Designing a minibinder against a bacterial F420-dependent oxidoreductase

The target is a bacterial PPOX class F420-dependent oxidoreductase of the TIGR03668 family, or possibly one domain of it.

Target sequence: MRRRAEEAHVARMATVHPRGWAHLVPIVFVLEGGVLYTSVDAKPKRTPELRRIRNIRSNPQVTVLLDHYDEAWEELWWVRLRGPARILEEGEERARAVALLREKYPQYRDMPPQGAVIAVDVEEWRGWAWRSLQ

Starting binder, a helical protein of 82 residues: SKKDEVIRNTLELDEDEPYDAMMLMYIMVDTFAKEINNKDLLKLAKEIKKYLKKAGKASEKENKKMFKKFAKKALKFARKAN

Predicted structure:
Amino acid sequence: MRRRAEEAHVARMATVHPRGWAHLVPIVFVLEGGVLYTSVDAKPKRTPELRRIRNIRSNPQVTVLLDHYDEAWEELWWVRLRGPARILEEGEERARAVALLREKYPQYRDMPPQGAVIAVDVEEWRGWAWRSLQ
Amino acid sequence: SKKDEVIRNTLELDEDEPYDAMMLMYIMVDTFAKEINNKDLLKLAKEIKKYLKKAGKASEKENKKMFKKFAKKALKFARKAN
């Protein structure tokens, strides 16, 4: 399960809106040492923080879903991660997360993430895979 | 179809920071184009990358108008890859 999650390229991240509904967006990410890292891409200064960031500041609980759909159903799987998020605007942990993101996603080489990094401390892993049922 | 439109709308822009989705779309299009070695998709990925770089520079200069302009162009090319 964790190896499949580490190799996935796109995930869906849910944050809790102050009014109680889920805010759900696709993300790119890395997993390192029980922490999921995802970046916020460039934005103009003096603009409102992203909904994701504002939601995390209000309620740090984050859920991330990774899945794989294949026409060969024996290759189907999903993984759900849950944990509190931290916002990294600077420092060594942010720099390490950016380095990991640039290693996993060649597209970040020319255009490194310039915004905050969201760090999710994973407290719960749940998953399913078709092959695990066999 | 409505299914395709919903998928595109989900991938195009976040309501609060529409430009954040541009990098995701570039990564998805570029990765897929390389996996299947499709020259037309590689060309589209190159156009998306071009406007992402311009948007990043506009962000460094705090130019909201130009940032939005380049973000919309990047999304236009990402939709063609669909």
């Amino acid at each position: 399960m964790r190896r499949r999650a580490e190799e996935a390229h796109v995930a869906r991240m849910a944050t809790v809106h102050p009014r109680g509904w889920a805010h759900l967006v696709p993300i790119v990410f890395v997993l390192e040492g029980g922490v999921l890292y995802t970046s916020v891409d460039a934005k103009p200064k003096r603009t409102p923080e992203l909904r994701r960031i504002r939601n995390i500041r209000s309620n740090p609980q984050v859920t991330v879903l990774l899945d794989h759909y294949d026409e060969a159903w024996e290759e189907l799987w999903w993984v759900r991660l849950r944990g509190p998020a931290r916002i990294l605007e600077e420092g060594e942990e942010r720099a390490r997360a950016v380095a990991l993101l640039r290693e996993k996603y060649p597209q970040y080489r020319d255009m490194p993430p310039q915004g905050a990094v969201i760090a999710v401390d994973v407290e719960e892993w749940r998953g399913w895979a078709w092959r695990s049922l066999q | 179809s409505k299914k395709d439109e919903v998928i595109r709308n989900t991938l195009e822009l976040d309501e609060d920071e529409p430009y954040d989705a541009m990098m995701l779309m570039y990564i998805m299009v570029d990765t897929f184009a390389k996996e299947i070695n499709n020259k037309d998709l590689l060309k589209l990925a190159k156009e998306i990358k071009k406007y992402l770089k311009k948007a990043g520079k506009a962000s460094e200069k705090e130019n909201k108008k130009m940032f939005k302009k380049f973000a919309k162009k990047a999304l236009k090319f990402a939709r063609k890859a669909n």

The target's site draws on helices (R51, R52, Q107, Y108, D110), strands (R12, H23, P26, H68) and loops (V10, V28, V40, D41, A42, K43, P44, R46, L50, Y69, Y105, M111). Nothing here is measured: all structures and binding effects are computational predictions.

Each variant makes one or more swaps in the running best and is compared with it. The first running best is the starting binder, which the model cannot place confidently on the target.

1. D20Y/L24M leaves computed binding about level. Both swaps lie in the binder's second helix, where an acid becomes an aromatic and a branched hydrophobe becomes a flexible one. The binder has no reliable placement before or after, so there are no contacts to interpret, and the swaps are set aside.

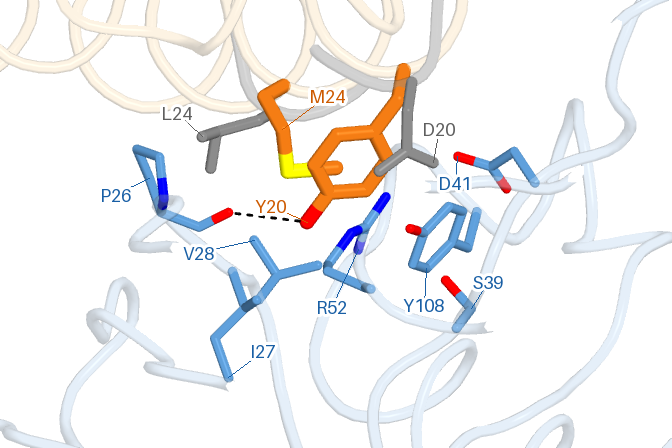
D20Y/L24M near target P26, V28, D41, R52 and Y108; in the close-ups, old side chains are gray, new ones orange and target residues blue. Throughout, dashed lines are the polar contacts of just the one model drawn; some don't hold up in repeat predictions, and the text doesn't count them.

2. D20Q makes no appreciable difference to the score. Glutamine removes the negative charge at this second-helix position and adds some reach, but the docking stays uncertain. The starting binder remains the running best.

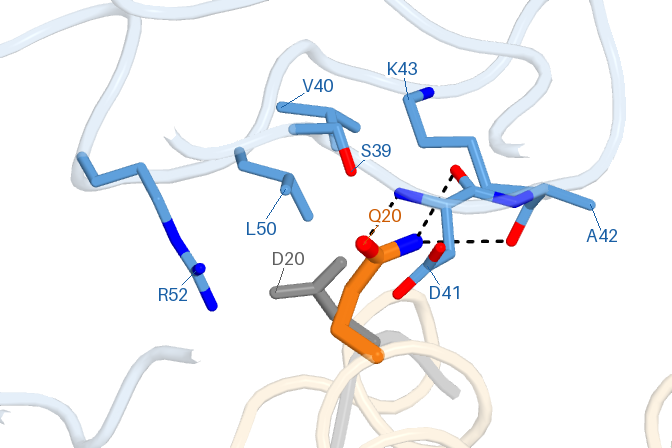
D20Q with target V40, D41, L50 and R52.

3. With E62Q, predicted binding is essentially unchanged. This swap neutralizes an acid in the binder's fourth helix while preserving its shape. No dependable pose emerges, and it is not kept.

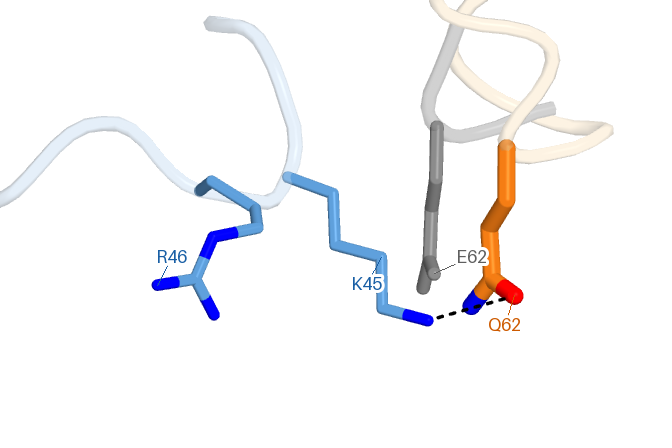
E62Q beside target K45 and R46.

4. K49E also ties with the running best by the score. It reverses a charge in the binder's third helix and is dropped. Since neither version docks convincingly, the tie says little about which charge would suit this position in a bound complex.

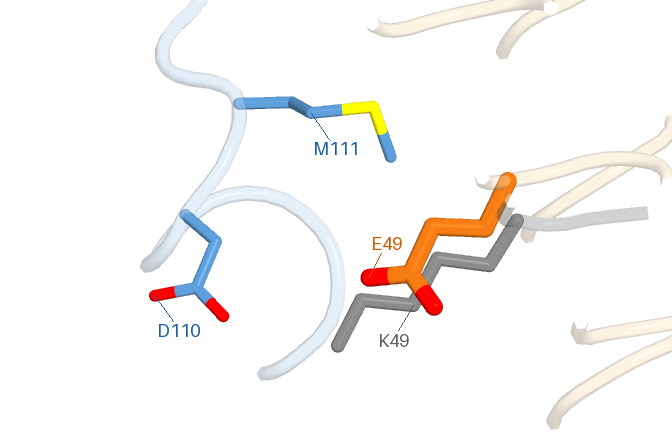
K49E beside target D110 and M111.

5. D16Q/D20I/L52V/K53H is predicted to weaken binding. The binder loses acids from its first loop and second helix, while its third helix takes on valine and histidine, both poorer helix formers than the residues they replace. With the pose still unresolved, contacts cannot explain the decline. The variant is discarded.

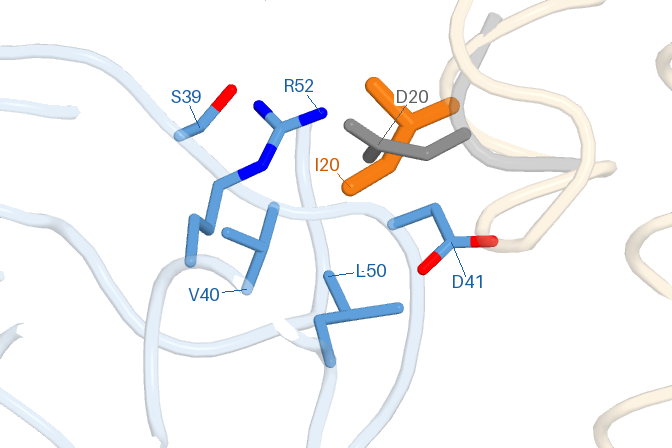
D20I with target V40, D41, L50 and R52.

6. Under E17I/M23P/I27E/E62I, computed binding goes down. Isoleucines replace acids in the binder's first loop and fourth helix, and its second helix trades two hydrophobes for a proline and an acid. Proline lacks the backbone NH that a helix uses for hydrogen bonding, so it is a plausible culprit, but neither design has a trustworthy pose in which to check. The running best stands.

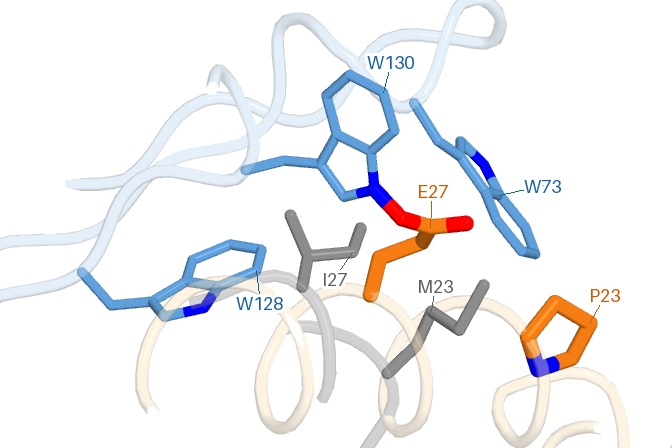
I27E and M23P with target W73, W128 and W130, the old binder laid onto the new pose.

7. T10H/L11I/Y19E/E62A has little effect on predicted binding. These swaps alter the binder's first, second and fourth helices, including trading an aromatic ring for an acid, yet its placement remains unsettled. None is carried forward.

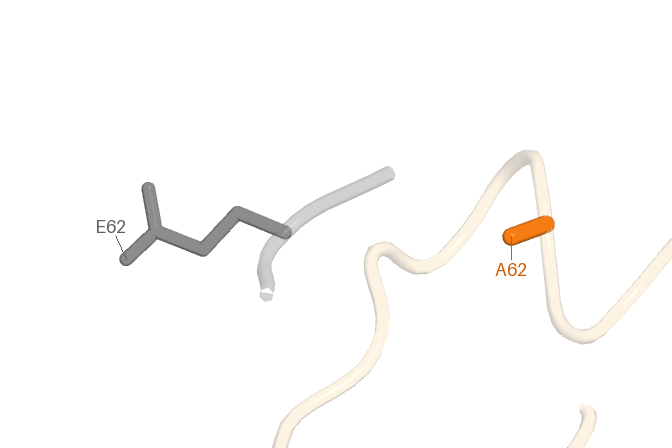
E62A, with the old binder laid onto the new pose and no target residue near enough to draw.

8. For L24F, computed binding holds roughly steady. A larger, aromatic hydrophobe at this point in the binder's second helix is not enough to define a pose, so the starting sequence stays.

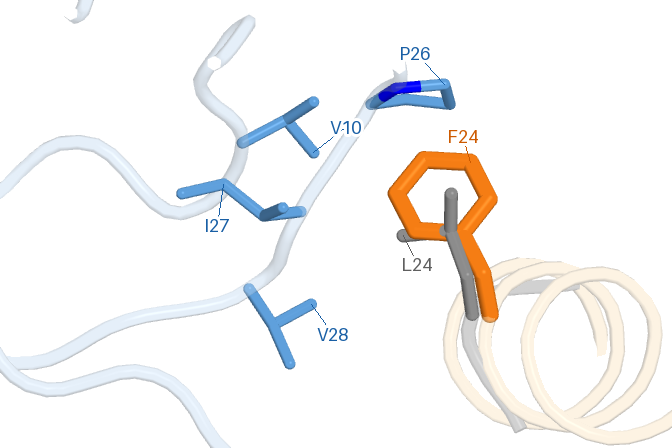
L24F with target V10, P26, I27 and V28.

9. With N9L/D20N/Y26W/M28F, the modelled interface improves greatly. The binder now docks in a defined way, and all four new side chains touch the target. L9, in the first helix, rests against target V10 and P26. From the second helix, F28 also meets target V10, W26 lies against target Q107 and M111, and N20 touches target L50. Leucine and the aromatic rings plausibly work by covering nonpolar surface at separate parts of the site. Asparagine keeps aspartate's size without its charge, which may suit a position near the target's acidic D41. The swaps arrive together, so none can take the credit alone. This variant becomes the running best.

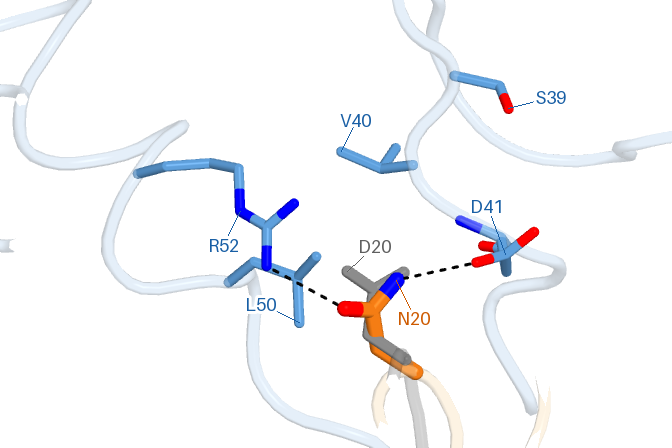
D20N with target V40, D41, L50 and R52.

10. E12R/L13S/E17A/K57Q sends computed binding sharply down. In the running best, binder E12 in the first helix forms a salt bridge with target R12 and rests on P26. Binder E17, in the following loop, pairs with target R52, hydrogen-bonds to the backbone of R51 and leans on L50. Binder L13 only grazes target P26, and binder K57 has no lasting contact. The variant no longer docks reliably, probably in part because it removes both acids that meet target arginines and makes one of them positive. It is not kept.

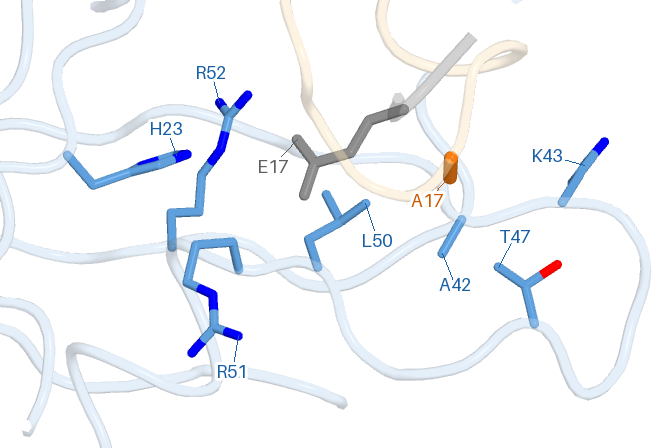
E17A with target H23, L50, R51 and R52.

11. L9D/N20Q is far inferior by the score. Binder L9 had covered target V10 and P26, and binder N20 had touched target L50, but the model now cannot settle on a pose. Aspartate is costly to bury against nonpolar side chains, and glutamine may be too long for the space asparagine fills. Either or both could be responsible, and the running best keeps L9 and N20.

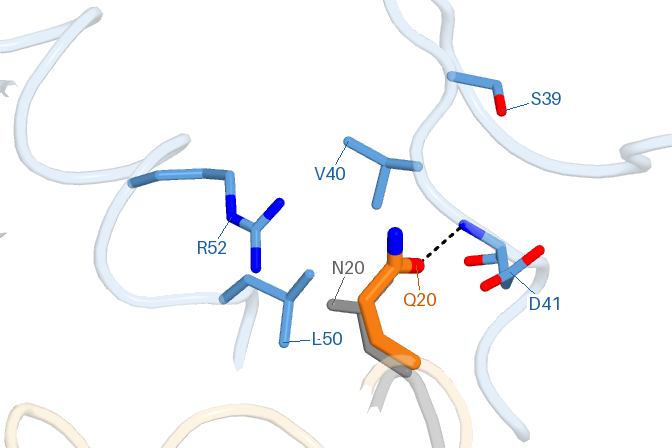
N20Q with target V40, D41, L50 and R52.

12. S59D barely moves predicted binding. This position, in the loop before the binder's fourth helix, makes no persistent target contact as either serine or aspartate, so the added charge apparently finds no partner. Binder N20 picks up contact with target D41, to no clear benefit, and the swap is left behind.

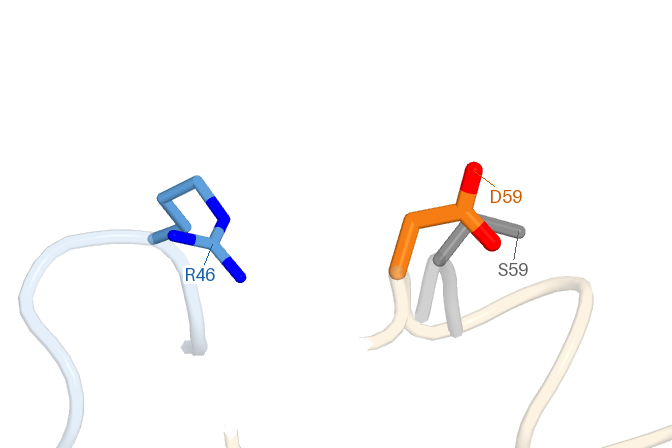
S59D beside target R46.

13. With D14W/K49H/G56I/E60W, the modelled interface deteriorates badly. Binder D14, in the first loop, had hydrogen-bonded to target H23, and binder E60, in the fourth helix, had brushed target T47 and P48. Neither tryptophan finds a steady partner. In the third helix, binder K49 had a salt bridge with target D110, whereas the shorter, mostly neutral histidine only skims D110 and M111. Binder I56 does reach target M111, where glycine had grazed P44. The whole pose shifts: binder L9 leaves target V10, and binder E5 replaces E12 as the partner of target R12. The new contacts seem not to make up for the lost ones, and the variant is discarded.

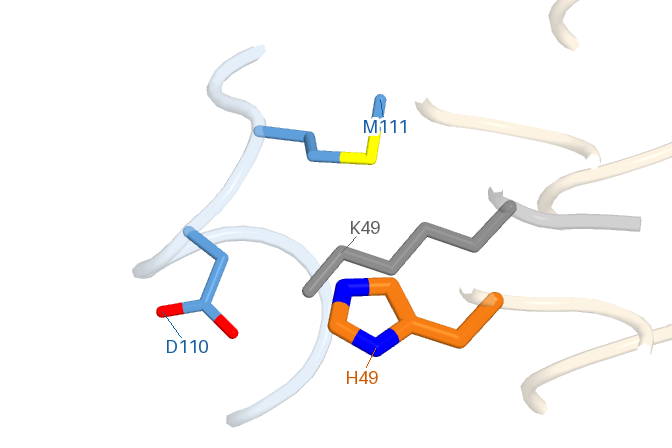
K49H beside target D110 and M111.

14. R8Y/L9R/E12D/E17Y is predicted to weaken binding severely. Removing binder R8 might relieve repulsion from target R12, but the other swaps disturb existing contacts. A charged arginine replaces the binder's leucine against target V10 and P26, the acid paired with target R12 gets shorter, and the acid paired with target R52 disappears. The defined pose is lost and the running best stays. As in variant 11, a charge at binder position 9 accompanies a large loss, though neither variant tests it alone.

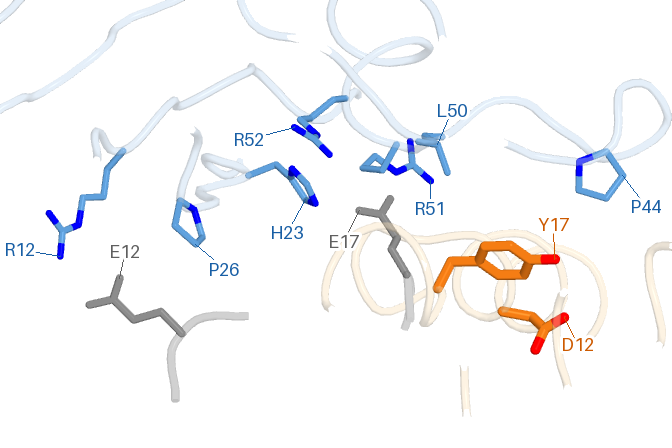
E17Y and E12D with target R12, P26, L50, R51 and R52.

15. E60D is predicted to strengthen binding. At the start of the binder's fourth helix, glutamate had only brushed target T47 and P48, while aspartate forms a salt bridge with target K43. The charge is the same, so the gain probably comes from where the shorter side chain places it. Other contacts adjust too. Binder Y19 settles against target K43, binder N20 makes a backbone-to-backbone hydrogen bond with target D41, and binder R8 packs against target R12. Meanwhile binder L9, N20 and I27 lose contact with target V10, L50 and V28, respectively. D60 joins the running best.

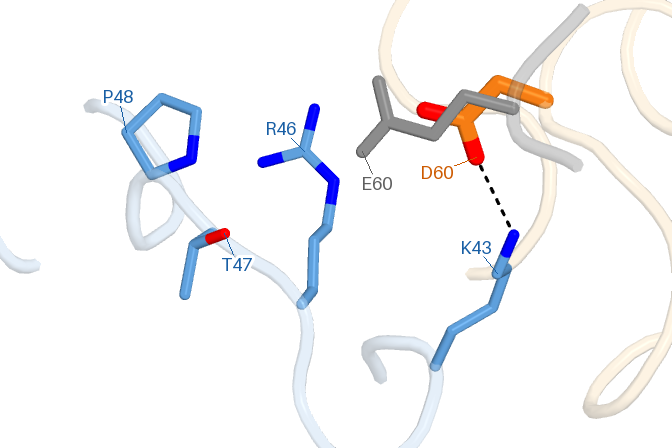
E60D with target K43, R46, T47 and P48.

16. After I48T/A58K, computed binding falls steeply. The swapped residues' own contacts do not explain it: binder position 48, in the third helix, stays off the target, and loop position 58 keeps its backbone hydrogen bond to target K43. Threonine might loosen the binder's internal packing, or lysine might be unwelcome near a positive target loop. Elsewhere, the changes include binder L9 leaving target P26 and binder I27 losing a backbone hydrogen bond to target Q107. Neither swap is kept.

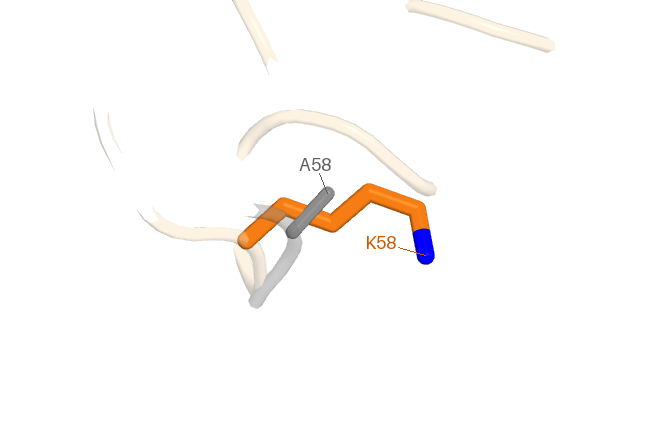
A58K, with no target residue near enough to draw.

17. R8A/E12K/E17L/N20D scores far below the running best. Binder A8 escapes the repulsion from target R12 but gives up a salt bridge with target D67. Binder K12 loses the salt bridge to target R12 and sits near the positive target R52. Binder L17 still touches target L50 but cannot pair with R52. Binder D20 takes over that pairing, at the price of lying close to the negative target D41. Although the binder's second helix gains some nonpolar contacts, the charges look less well matched overall, and the variant is dropped.

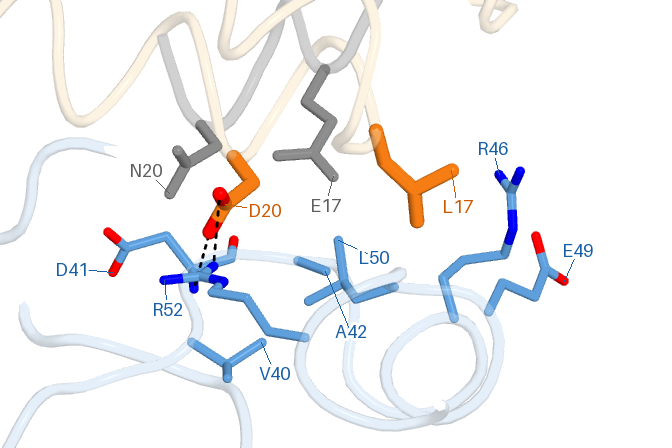
N20D and E17L with target V40, D41, L50 and R52.

18. With T10I/M66A, computed binding goes up. Neither position, in the binder's first and fourth helices, holds a steady target contact before or after, so the effect is presumably indirect, perhaps through how the helices pack. Binder L9, N20 and I27 regain their contacts with target V10, L50 and V28, respectively. In exchange, binder R8 no longer packs against target R12, binder F28 leaves target H9, and binder I27 loses its backbone hydrogen bond to target Q107. Both swaps are carried forward.

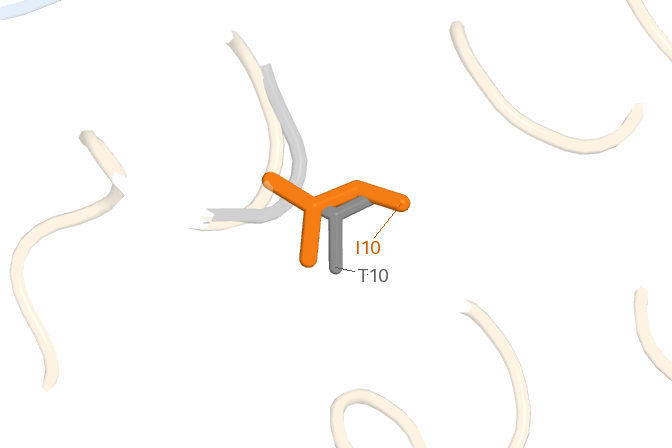
T10I, with no target residue near enough to draw.

The best design overall is variant 18, which carries N9L/T10I/D20N/Y26W/M28F/E60D/M66A. It is far superior to the start by the score, and its predicted interface is confident.

Final sequence: SKKDEVIRLILELDEDEPYNAMMLMWIFVDTFAKEINNKDLLKLAKEIKKYLKKAGKASDKENKKAFKKFAKKALKFARKAN

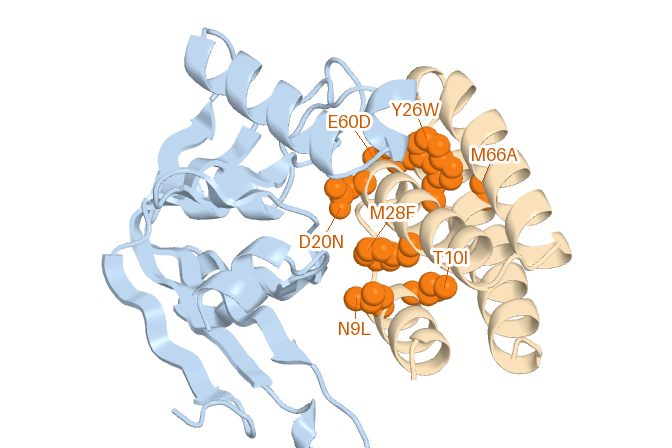
The whole final complex, with the target pale blue, the binder pale orange and side chains that differ from the start as orange spheres.

The predictions favor a binder with a nonpolar face built from its first two helices. Binder L9 and F28 cover target V10, with L9 also on P26, and binder L24 and I27 meet target V28. Binder M23 and I27 lie against target Y108, while binder W26 and, from the third helix, L52 reach target M111. Binder Y19 rests along target D41, A42 and K43. These positions appear to want sizeable aliphatic or aromatic side chains.

Around that face, the predictions favor complementary charges: binder E12 for target R12, binder E17 for target R52, binder K49 for target D110, and a short acid, binder D60, for target K43 and R46. Of these, only D60 is supported by a single swap in a docked design. Binder position 20 seems best served by a small, neutral asparagine, which hydrogen-bonds to target R52 and the backbone of V40. Binder D30 and T31 add hydrogen bonds to target Q107.

The changes to avoid, all inferred from combined swaps, are a charge at binder position 9, a positive residue at 12, loss of the acid at 17, and bulky replacements that give up the polar contacts at 14 and 49. The predictions also favor leaving binder I48 and A58 alone, since swaps that preserve their own target contacts can still be costly.